Designing a nanobody against a Corynebacterium L7/L12 domain protein

The target is a ribosomal protein L7/L12 C-terminal domain-containing protein from Corynebacterium.

Target sequence: MKFIYGFATLCFLLTAVTYYMGGRWGWGTAILILGIGTAILTYVEFKKPPRVEFTASVANSIPDDTKVEVARLKRDGDTVSATRCLREAVPGLSLPDAKDAVERFF

Starting nanobody binder, numbered sequentially along the chain: QVQLVESGGGLVQPGGRLRLSCAASGFDFSGANMQWYRQSPGTERELVAAITADSKFTDYGDSVKGRFTISRDNAKTTVYLEMNSLKPEDTATYYCSALTPDGFYWGRGTQVTVSS

Folding the sequences together gives this model.
Amino acid sequence: MKFIYGFATLCFLLTAVTYYMGGRWGWGTAILILGIGTAILTYVEFKKPPRVEFTASVANSIPDDTKVEVARLKRDGDTVSATRCLREAVPGLSLPDAKDAVERFF
Amino acid sequence: QVQLVESGGGLVQPGGRLRLSCAASGFDFSGANMQWYRQSPGTERELVAAITADSKFTDYGDSVKGRFTISRDNAKTTVYLEMNSLKPEDTATYYCSALTPDGFYWGRGTQVTVSS
Repeated sequence: MKFIYGFATLCFLLTAVTYYMGGRWGWGTAILILGIGTAILTYVEFKKPPRVEFTASVANSIPDDTKVEVARLKRDGDTVSATRCLREAVPGLSLPDAKDAVERFF
Repeated sequence: QVQLVESGGGLVQPGGRLRLSCAASGFDFSGANMQWYRQSPGTERELVAAITADSKFTDYGDSVKGRFTISRDNAKTTVYLEMNSLKPEDTATYYCSALTPDGFYWGRGTQVTVSS
């Protein structure tokens, strides 16, 4: 899907240019707005990390130093920082899943 | 000095059962999260089971859910892994580990072999 959005964005922008050069400003403006919209969607889609659930396999991939830091933050009562630390170590882990993992693993 | 000493490993037939023990010393056991890991030759280590310091939560690897049970006895500073319905795929070296705010510690491991 990511490549389709990028290709569509290019097509919309090129088409808008041809309409402007032909003097059809209303259609050129409408197509340009569509091109901007698809460019925004492309940017958002490329920025999305894949969704990740916290599993035993994911826990195994976390560096031991990071596990100790999360445990330390939890003991100190700073669950917000512990959750943030875990989410940085596991890209795509949702906030609720990270909070649950801090409680159930750390 | 931190010590984690695993015992109870051995050779067992498929469908059999074993109970592993891990005697801990040299740290605050009641404040430590305890785990069992396993590793077969040529593979990465794999989390098998985990239990929190307060025993409020346990978790298991997908391949062992429903067959393995982790427990702890804070009075004896010992963590257990009850293994039932053992399969040849469970053959590995099993390691006890302790996650504390001060460090992540490992035992020497005990061998479990499931073979007919």

All structures and binding effects described here are predicted by computer, not measured in a laboratory.

What happens if the binder takes Ala50→Glu and Leu99→Phe? Ala50, in CDR2, rests against target Phe105, while Leu99, in CDR3, sits among target Lys67, Val68, Ala71 and Phe106. The pair comes out behind in the prediction, with no reliable placement on the target. A charge beside a hydrophobic ring or crowding at position 99 could be responsible.

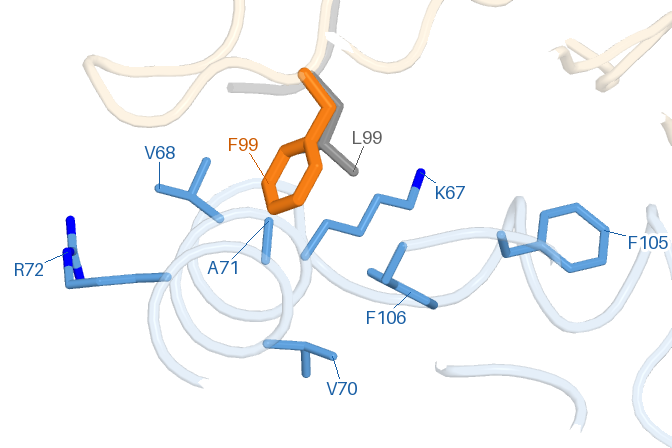
Leu99→Phe overlaid on the parent pose near target Lys67, Val68, Ala71 and Phe106, with the old side chain gray, the new one orange and target residues blue. Each close-up shows one of several predicted models, with close polar atoms joined by dashes; the discussion ignores those that don't recur across predictions.

How about Phe57→Asn with Leu99→Tyr? Binder Phe57, in CDR2, lies against target Glu103 and Arg104. This combination is predicted to weaken binding, and its pose is uncertain. Asparagine offers less packing surface, while tyrosine may be too bulky for leucine's place.

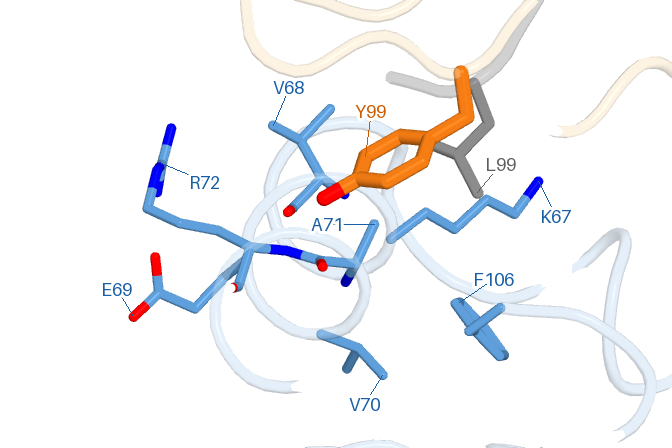
Leu99→Tyr overlaid on the parent pose near target Lys67, Val68, Ala71 and Phe106.

Suppose Leu99→Phe comes with Pro101→Asn instead? Binder Pro101, in CDR3, leans on target Arg72 and Arg75. The variant falls behind in the prediction, without a dependable pose. Removing proline may loosen the loop, though the two edits cannot be separated.

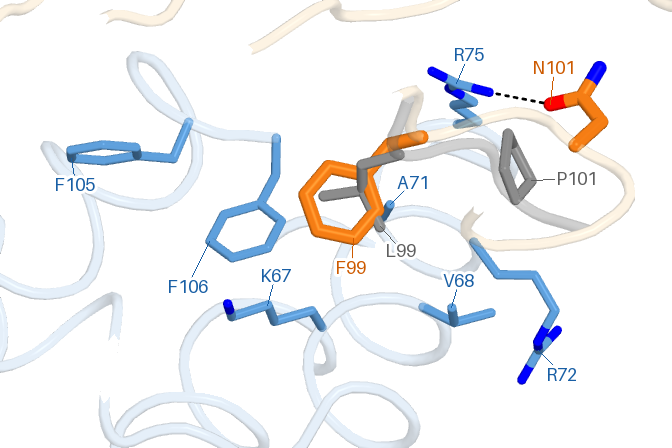
Leu99→Phe and Pro101→Asn near target Val68, Ala71, Arg72 and Arg75.

And if Leu99→Phe is paired with Thr58→Ile? Binder Thr58, in CDR2, only grazes target Arg104. Predicted binding weakens, and no convincing complex emerges. Since Thr58 makes so little contact, suspicion falls on the recurring phenylalanine.

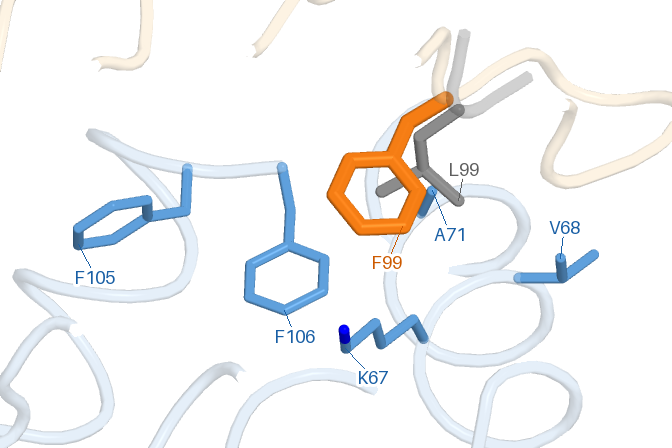
Leu99→Phe near target Lys67, Val68, Ala71 and Phe106.

What do Leu99→His and Pro101→Glu do? Both replace nonpolar residues lying along the target helix from Lys67 to Arg75. They come out behind the parent sequence in the prediction, with the pose unresolved. Glutamate might complement the target's arginines, but any benefit may be outweighed by losing leucine's packing or proline's rigidity.

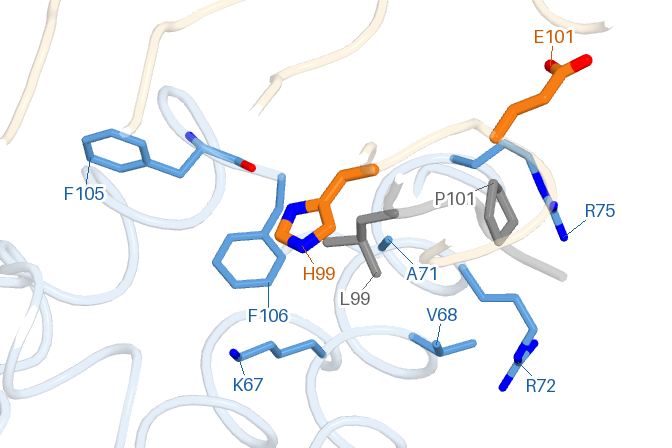
Leu99→His and Pro101→Glu near target Val68, Ala71, Arg72 and Arg75.

What about Leu99→Met with Asp102→Gly? Binder Asp102, in CDR3, brushes target Val68 and Arg75. The edits are predicted to weaken binding and leave the placement in doubt. Methionine keeps the hydrophobic character, so leucine's shape may matter, or glycine may make the loop too flexible.

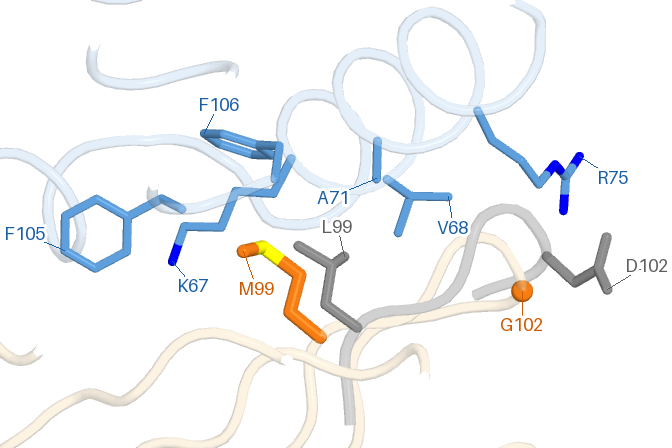
Leu99→Met and Asp102→Gly near target Val68, Ala71, Arg75 and Phe106.

Next, how do Thr52→Asn and Phe104→Tyr fare? Binder Thr52, in CDR2, meets target Arg104, and binder Phe104, in CDR3, covers target Asp64 and Lys67. The prediction is about level, so the parent sequence stays. Tyrosine keeps the ring's contacts, suggesting room for a hydroxyl. Asn52 only skims target Glu103 and Arg104, while binder Phe57 loses target Glu103 and binder Leu99 loses target Ala71.

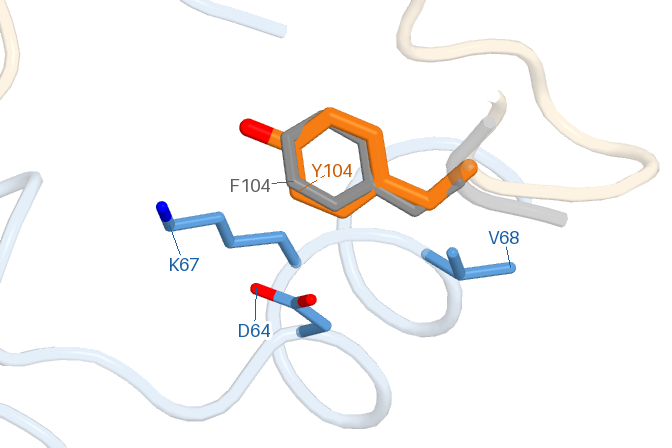
Phe104→Tyr near target Asp64, Lys67 and Val68.

What follows from Asn33→Trp and Phe104→Asn? Binder Asn33, in CDR1, hydrogen-bonds to the backbone of target Phe105 and Phe106 and rests against the latter. This design comes out behind in the prediction and has no trustworthy pose. Tryptophan probably cannot reproduce the small amide's bonds, and asparagine at 104 gives up packing surface.

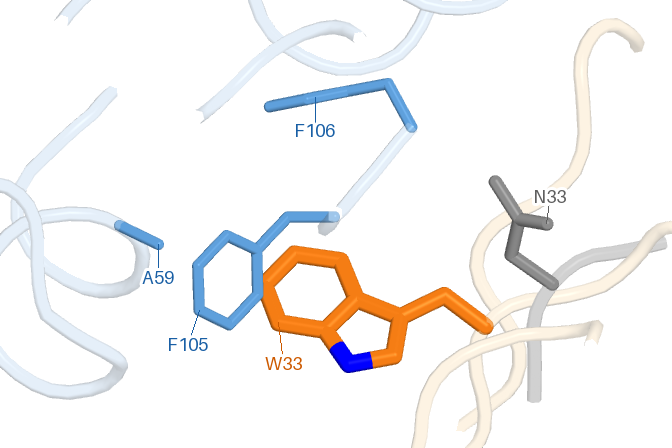
Asn33→Trp near target Ala59, Phe105 and Phe106.

Now, what if Leu99→Val accompanies Phe104→Tyr? The two original residues both touch target Lys67. Weaker binding is predicted, with no settled pose. Because Tyr104 was tolerated in another pairing, valine is the likelier cause, perhaps being too short to fill leucine's place.

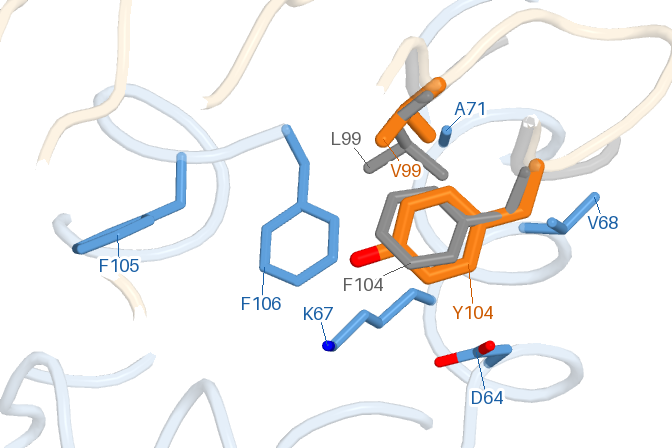
Leu99→Val and Phe104→Tyr overlaid on the parent pose near target Asp64, Lys67, Val68 and Ala71.

Where do Thr52→Asn and Phe104→Pro lead? The old residues touch target Arg104 and the target's Asp64 and Lys67, respectively. The prediction puts the pair behind, again with uncertain placement. Asn52 appeared in the level round, which points toward proline, with its short reach and constrained backbone.

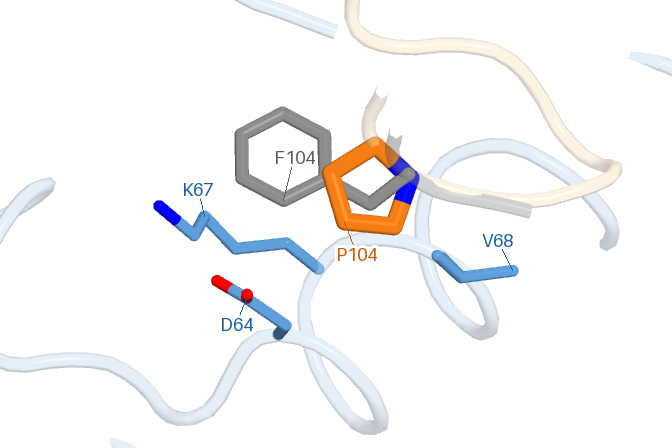
Phe104→Pro near target Asp64, Lys67 and Val68.

What should we expect from Asp59→Ile and Gly103→Ser? Binder Asp59, in CDR2, sits against target Phe105, and binder Gly103, in CDR3, grazes target Val68. The pair is predicted to strengthen binding greatly and becomes the parent sequence. Ile59 reaches target Phe54, Ala56 and Phe105, while Ser103 remains marginal. Replacing a charge on this hydrophobic patch is the likely benefit, though it is not isolated. Binder Leu47 also gains packing and a backbone hydrogen bond with target Asn60, and binder Thr52 shifts from target Arg104 to Phe105. Binder Asn33 loses its bond to target Phe106, and binder Phe57 loses target Glu103.

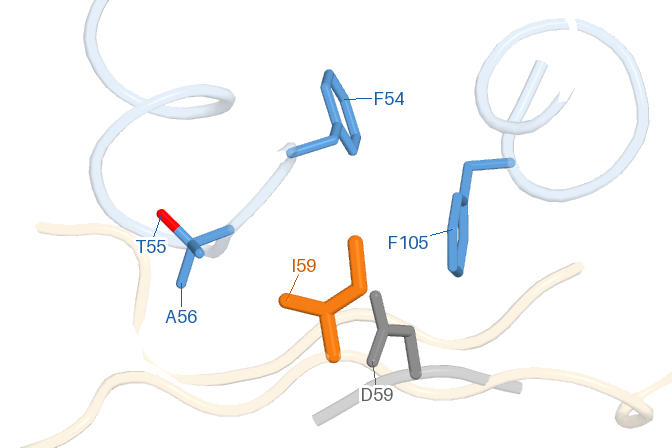
Asp59→Ile near target Phe54, Thr55, Ala56 and Phe105.

From there, what do Ile59→Val and Phe104→Met bring? Binder Ile59 holds that new patch, and binder Phe104 still covers target Asp64 and Lys67. The variant comes out ahead in the prediction, and both edits carry forward. Val59 gives up target Phe54, while Met104 keeps the ring's partners. Binder Asn33 regains its bond to target Phe106, and binder Leu47 and Ala50 close onto target Phe105 as binder Phe57 leaves it. The gain may come from this resettling.

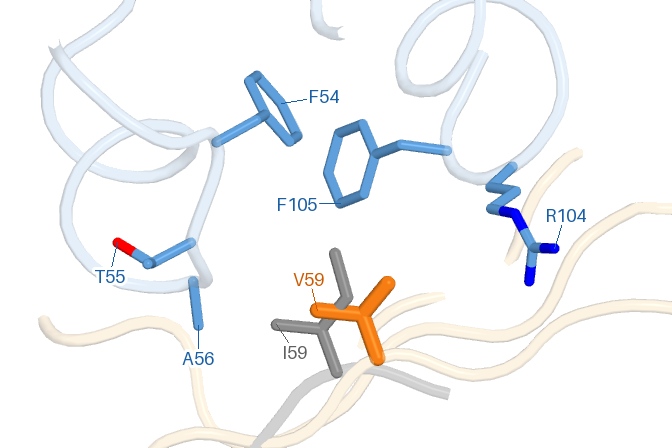
Ile59→Val near target Phe54, Ala56 and Phe105.

How does the binder respond to Asn33→Asp and Phe57→Leu? Asn33 bonds to the backbone of target Phe105 and Phe106, and Phe57 again lies on target Glu103 and Arg104. Predicted binding weakens sharply. Asp33 loses the bonds, Leu57 trades target Glu103 for Phe105, and binder Leu47 slips off target Phe105. Unlike asparagine, a charged aspartate side chain cannot donate hydrogen bonds to backbone carbonyls, which may explain much of the loss.

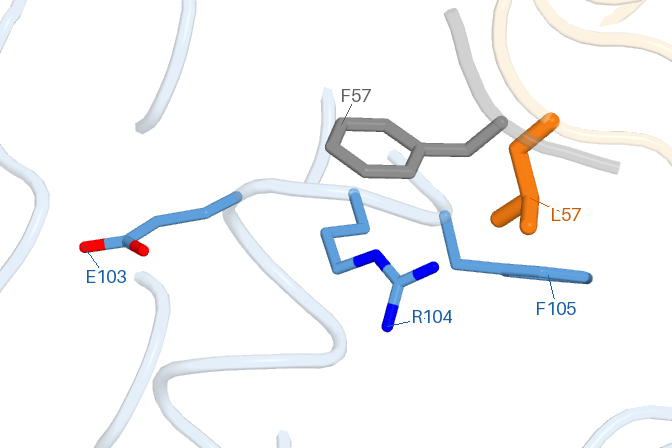
Phe57→Leu near target Glu103, Arg104 and Phe105.

What of Val59→Met with Ser103→Arg? Binder Val59 touches target Ala56 and Phe105, while binder Ser103 brushes target Val68. Together they are predicted to strengthen binding, giving a new parent sequence. Met59 spreads across target Phe54, Thr55, Ala56 and Phe105, so its reach is a plausible reason. Arg103 makes little contact, leaving its role unclear. The gain comes despite binder Arg45 lying near the similarly charged target Lys67.

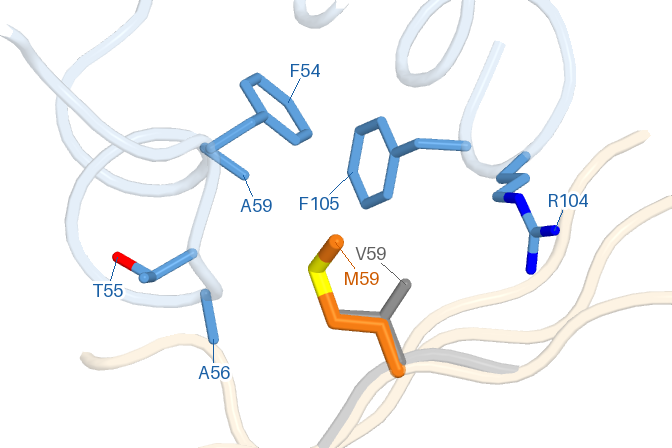
Val59→Met near target Phe54, Thr55, Ala56 and Phe105.

Now consider Leu99→Ala and Arg103→Ser: what changes? Binder Leu99 still sits among target Lys67, Val68, Ala71 and Phe106, and binder Arg103 skims target Val68. The design lands far behind in the prediction. Ala99 makes no lasting contact, while Ser103 stays marginal, so the missing leucine is the likelier cause. Binder Leu47 and Ala50 also lose target Phe105, and binder Phe57 shifts from target Glu103 to Phe105. Binder Pro101 picks up target Ala71, and binder Tyr37 bonds to target Lys67, evidently without compensating.

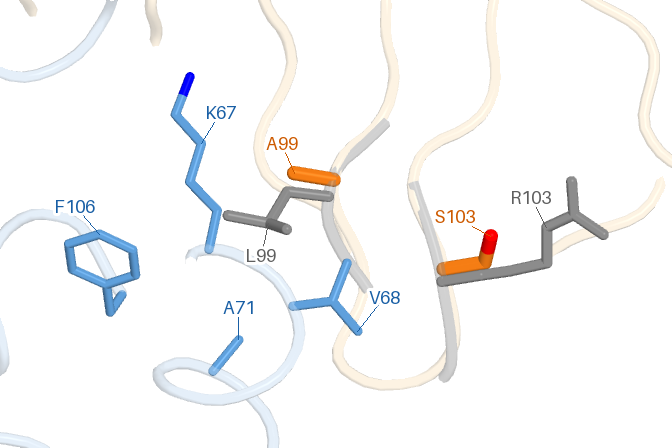
Leu99→Ala and Arg103→Ser near target Lys67, Val68, Ala71 and Phe106.

How do Thr100→Val and Met104→His compare? Binder Thr100, in CDR3, lightly touches target Val68 and Ala71, and binder Met104 lies on target Asp64 and Lys67. They are predicted to weaken binding greatly. Val100 grazes only target Val68. His104 hydrogen-bonds to target Asp64 but leaves Lys67, which bonds to binder Tyr37. Binder Arg45 moves away from target Lys67 and loses its salt bridge to target Asp64, and binder Met59 loses target Thr55. The new bonds may be a poor exchange for that salt bridge.

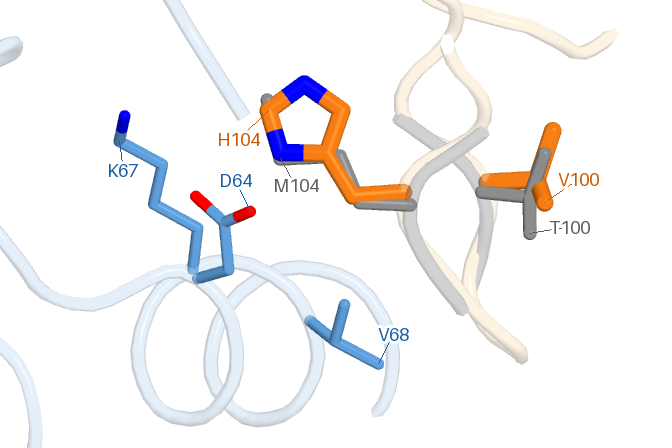
Met104→His and Thr100→Val near target Asp64, Lys67 and Val68.

What happens with Phe57→Met and Pro101→Gln? Binder Phe57 covers target Glu103 and Arg104, and binder Pro101 meets target Arg72 and Arg75. The pair comes out behind in the prediction. Met57 trades target Glu103 for Phe105. Gln101 adds target Ala71 and a backbone hydrogen bond with target Arg72, and binder Tyr37 bonds to target Lys67. These added contacts do not explain the decline, but losing the aromatic ring or proline's stiffness might.

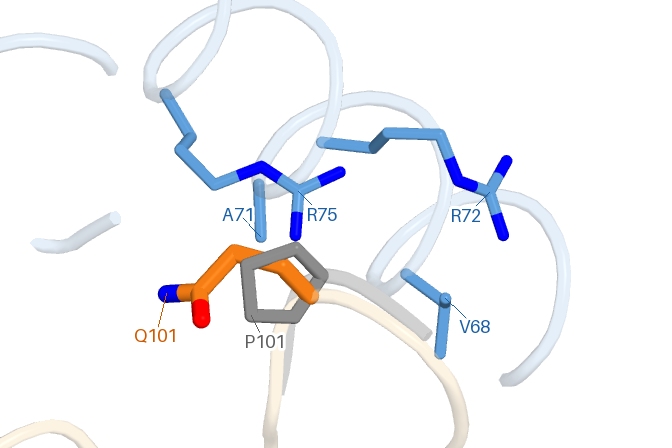
Pro101→Gln near target Val68, Ala71, Arg72 and Arg75.

And Phe57→Ile together with Thr100→Val? The ring again starts on target Glu103 and Arg104, with the threonine near target Val68 and Ala71. The prediction puts this variant far behind. Ile57 swaps target Glu103 for Phe105, and Val100 only brushes target Val68. Binder Leu47 and Ala50 lose target Phe105, while binder Tyr37 bonds to target Lys67. Isoleucine may disturb the packing around target Phe105, but Val100 now appears in two large losses, so threonine may help shape the loop.

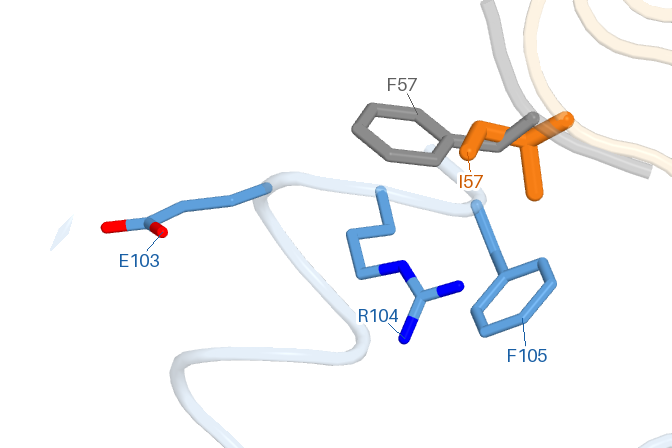
Phe57→Ile near target Glu103, Arg104 and Phe105.

What results from Ser55→Gly and Met104→Pro? Binder Ser55, in CDR2, has no stable target contact, whereas binder Met104 spans target Asp64 and Lys67. Binding is predicted to weaken. Gly55 stays clear of the target, and Pro104 keeps target Asp64 but exchanges Lys67 for Val68. Binder Met59 loses target Thr55, and the bond between binder Tyr37 and target Lys67 returns. As before, proline may lack the reach this position needs.

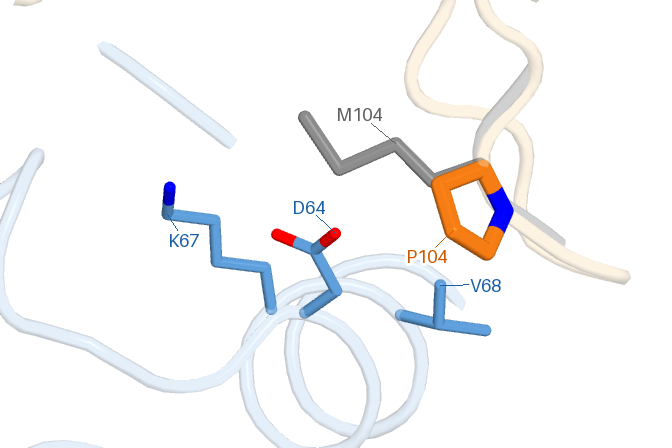
Met104→Pro near target Asp64, Lys67 and Val68.

The best design overall is the parent sequence established by Val59→Met and Ser103→Arg. Relative to the start it carries Asp59→Met, Gly103→Arg and Phe104→Met, and it comes out far ahead in the prediction, with a confidently modelled interface.

Its sequence is: QVQLVESGGGLVQPGGRLRLSCAASGFDFSGANMQWYRQSPGTERELVAAITADSKFTMYGDSVKGRFTISRDNAKTTVYLEMNSLKPEDTATYYCSALTPDRMYWGRGTQVTVSS

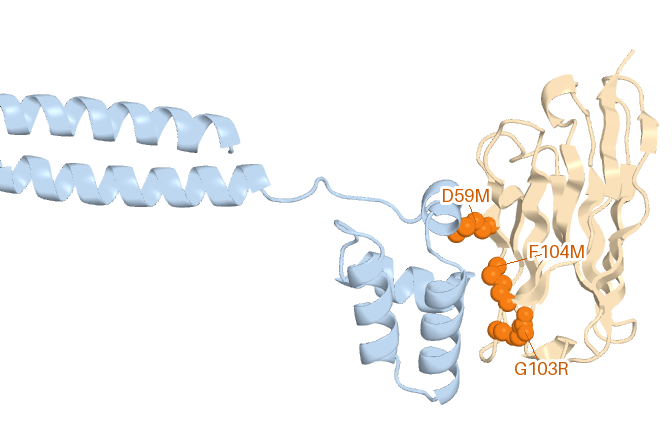
The final complex, with the target pale blue, the binder pale orange and side chains that differ from the start as orange spheres.

So what does this target want from a binder? The predictions favor hydrophobic cover around target Phe105, supplied by binder Leu47, Ala50, Thr52 and an uncharged residue at 59, where methionine also reaches target Phe54, Thr55 and Ala56. They favor binder Asn33 for bonding to the backbone of target Phe105 and Phe106, and binder Phe57 against target Glu103 and Arg104. Along the neighboring target helix, they favor binder Leu99 by Val68 and Ala71, Pro101 by Arg72 and Arg75, and methionine at binder position 104 across Asp64 and Lys67, where an aromatic ring is also workable. The binder's framework contributes too: Arg45 forms a salt bridge and Trp106 a hydrogen bond with target Asp64, while Arg45 and Leu47 make backbone hydrogen bonds with target Asn60.

The predictions argue against replacing binder Leu99, Asn33, Phe57, Thr100 or Pro101, and against proline, asparagine or histidine at binder position 104. Every round changes two residues, so these preferences remain inferences. They also suggest that an extra hydrogen bond is seldom worth disturbing packing that already fits.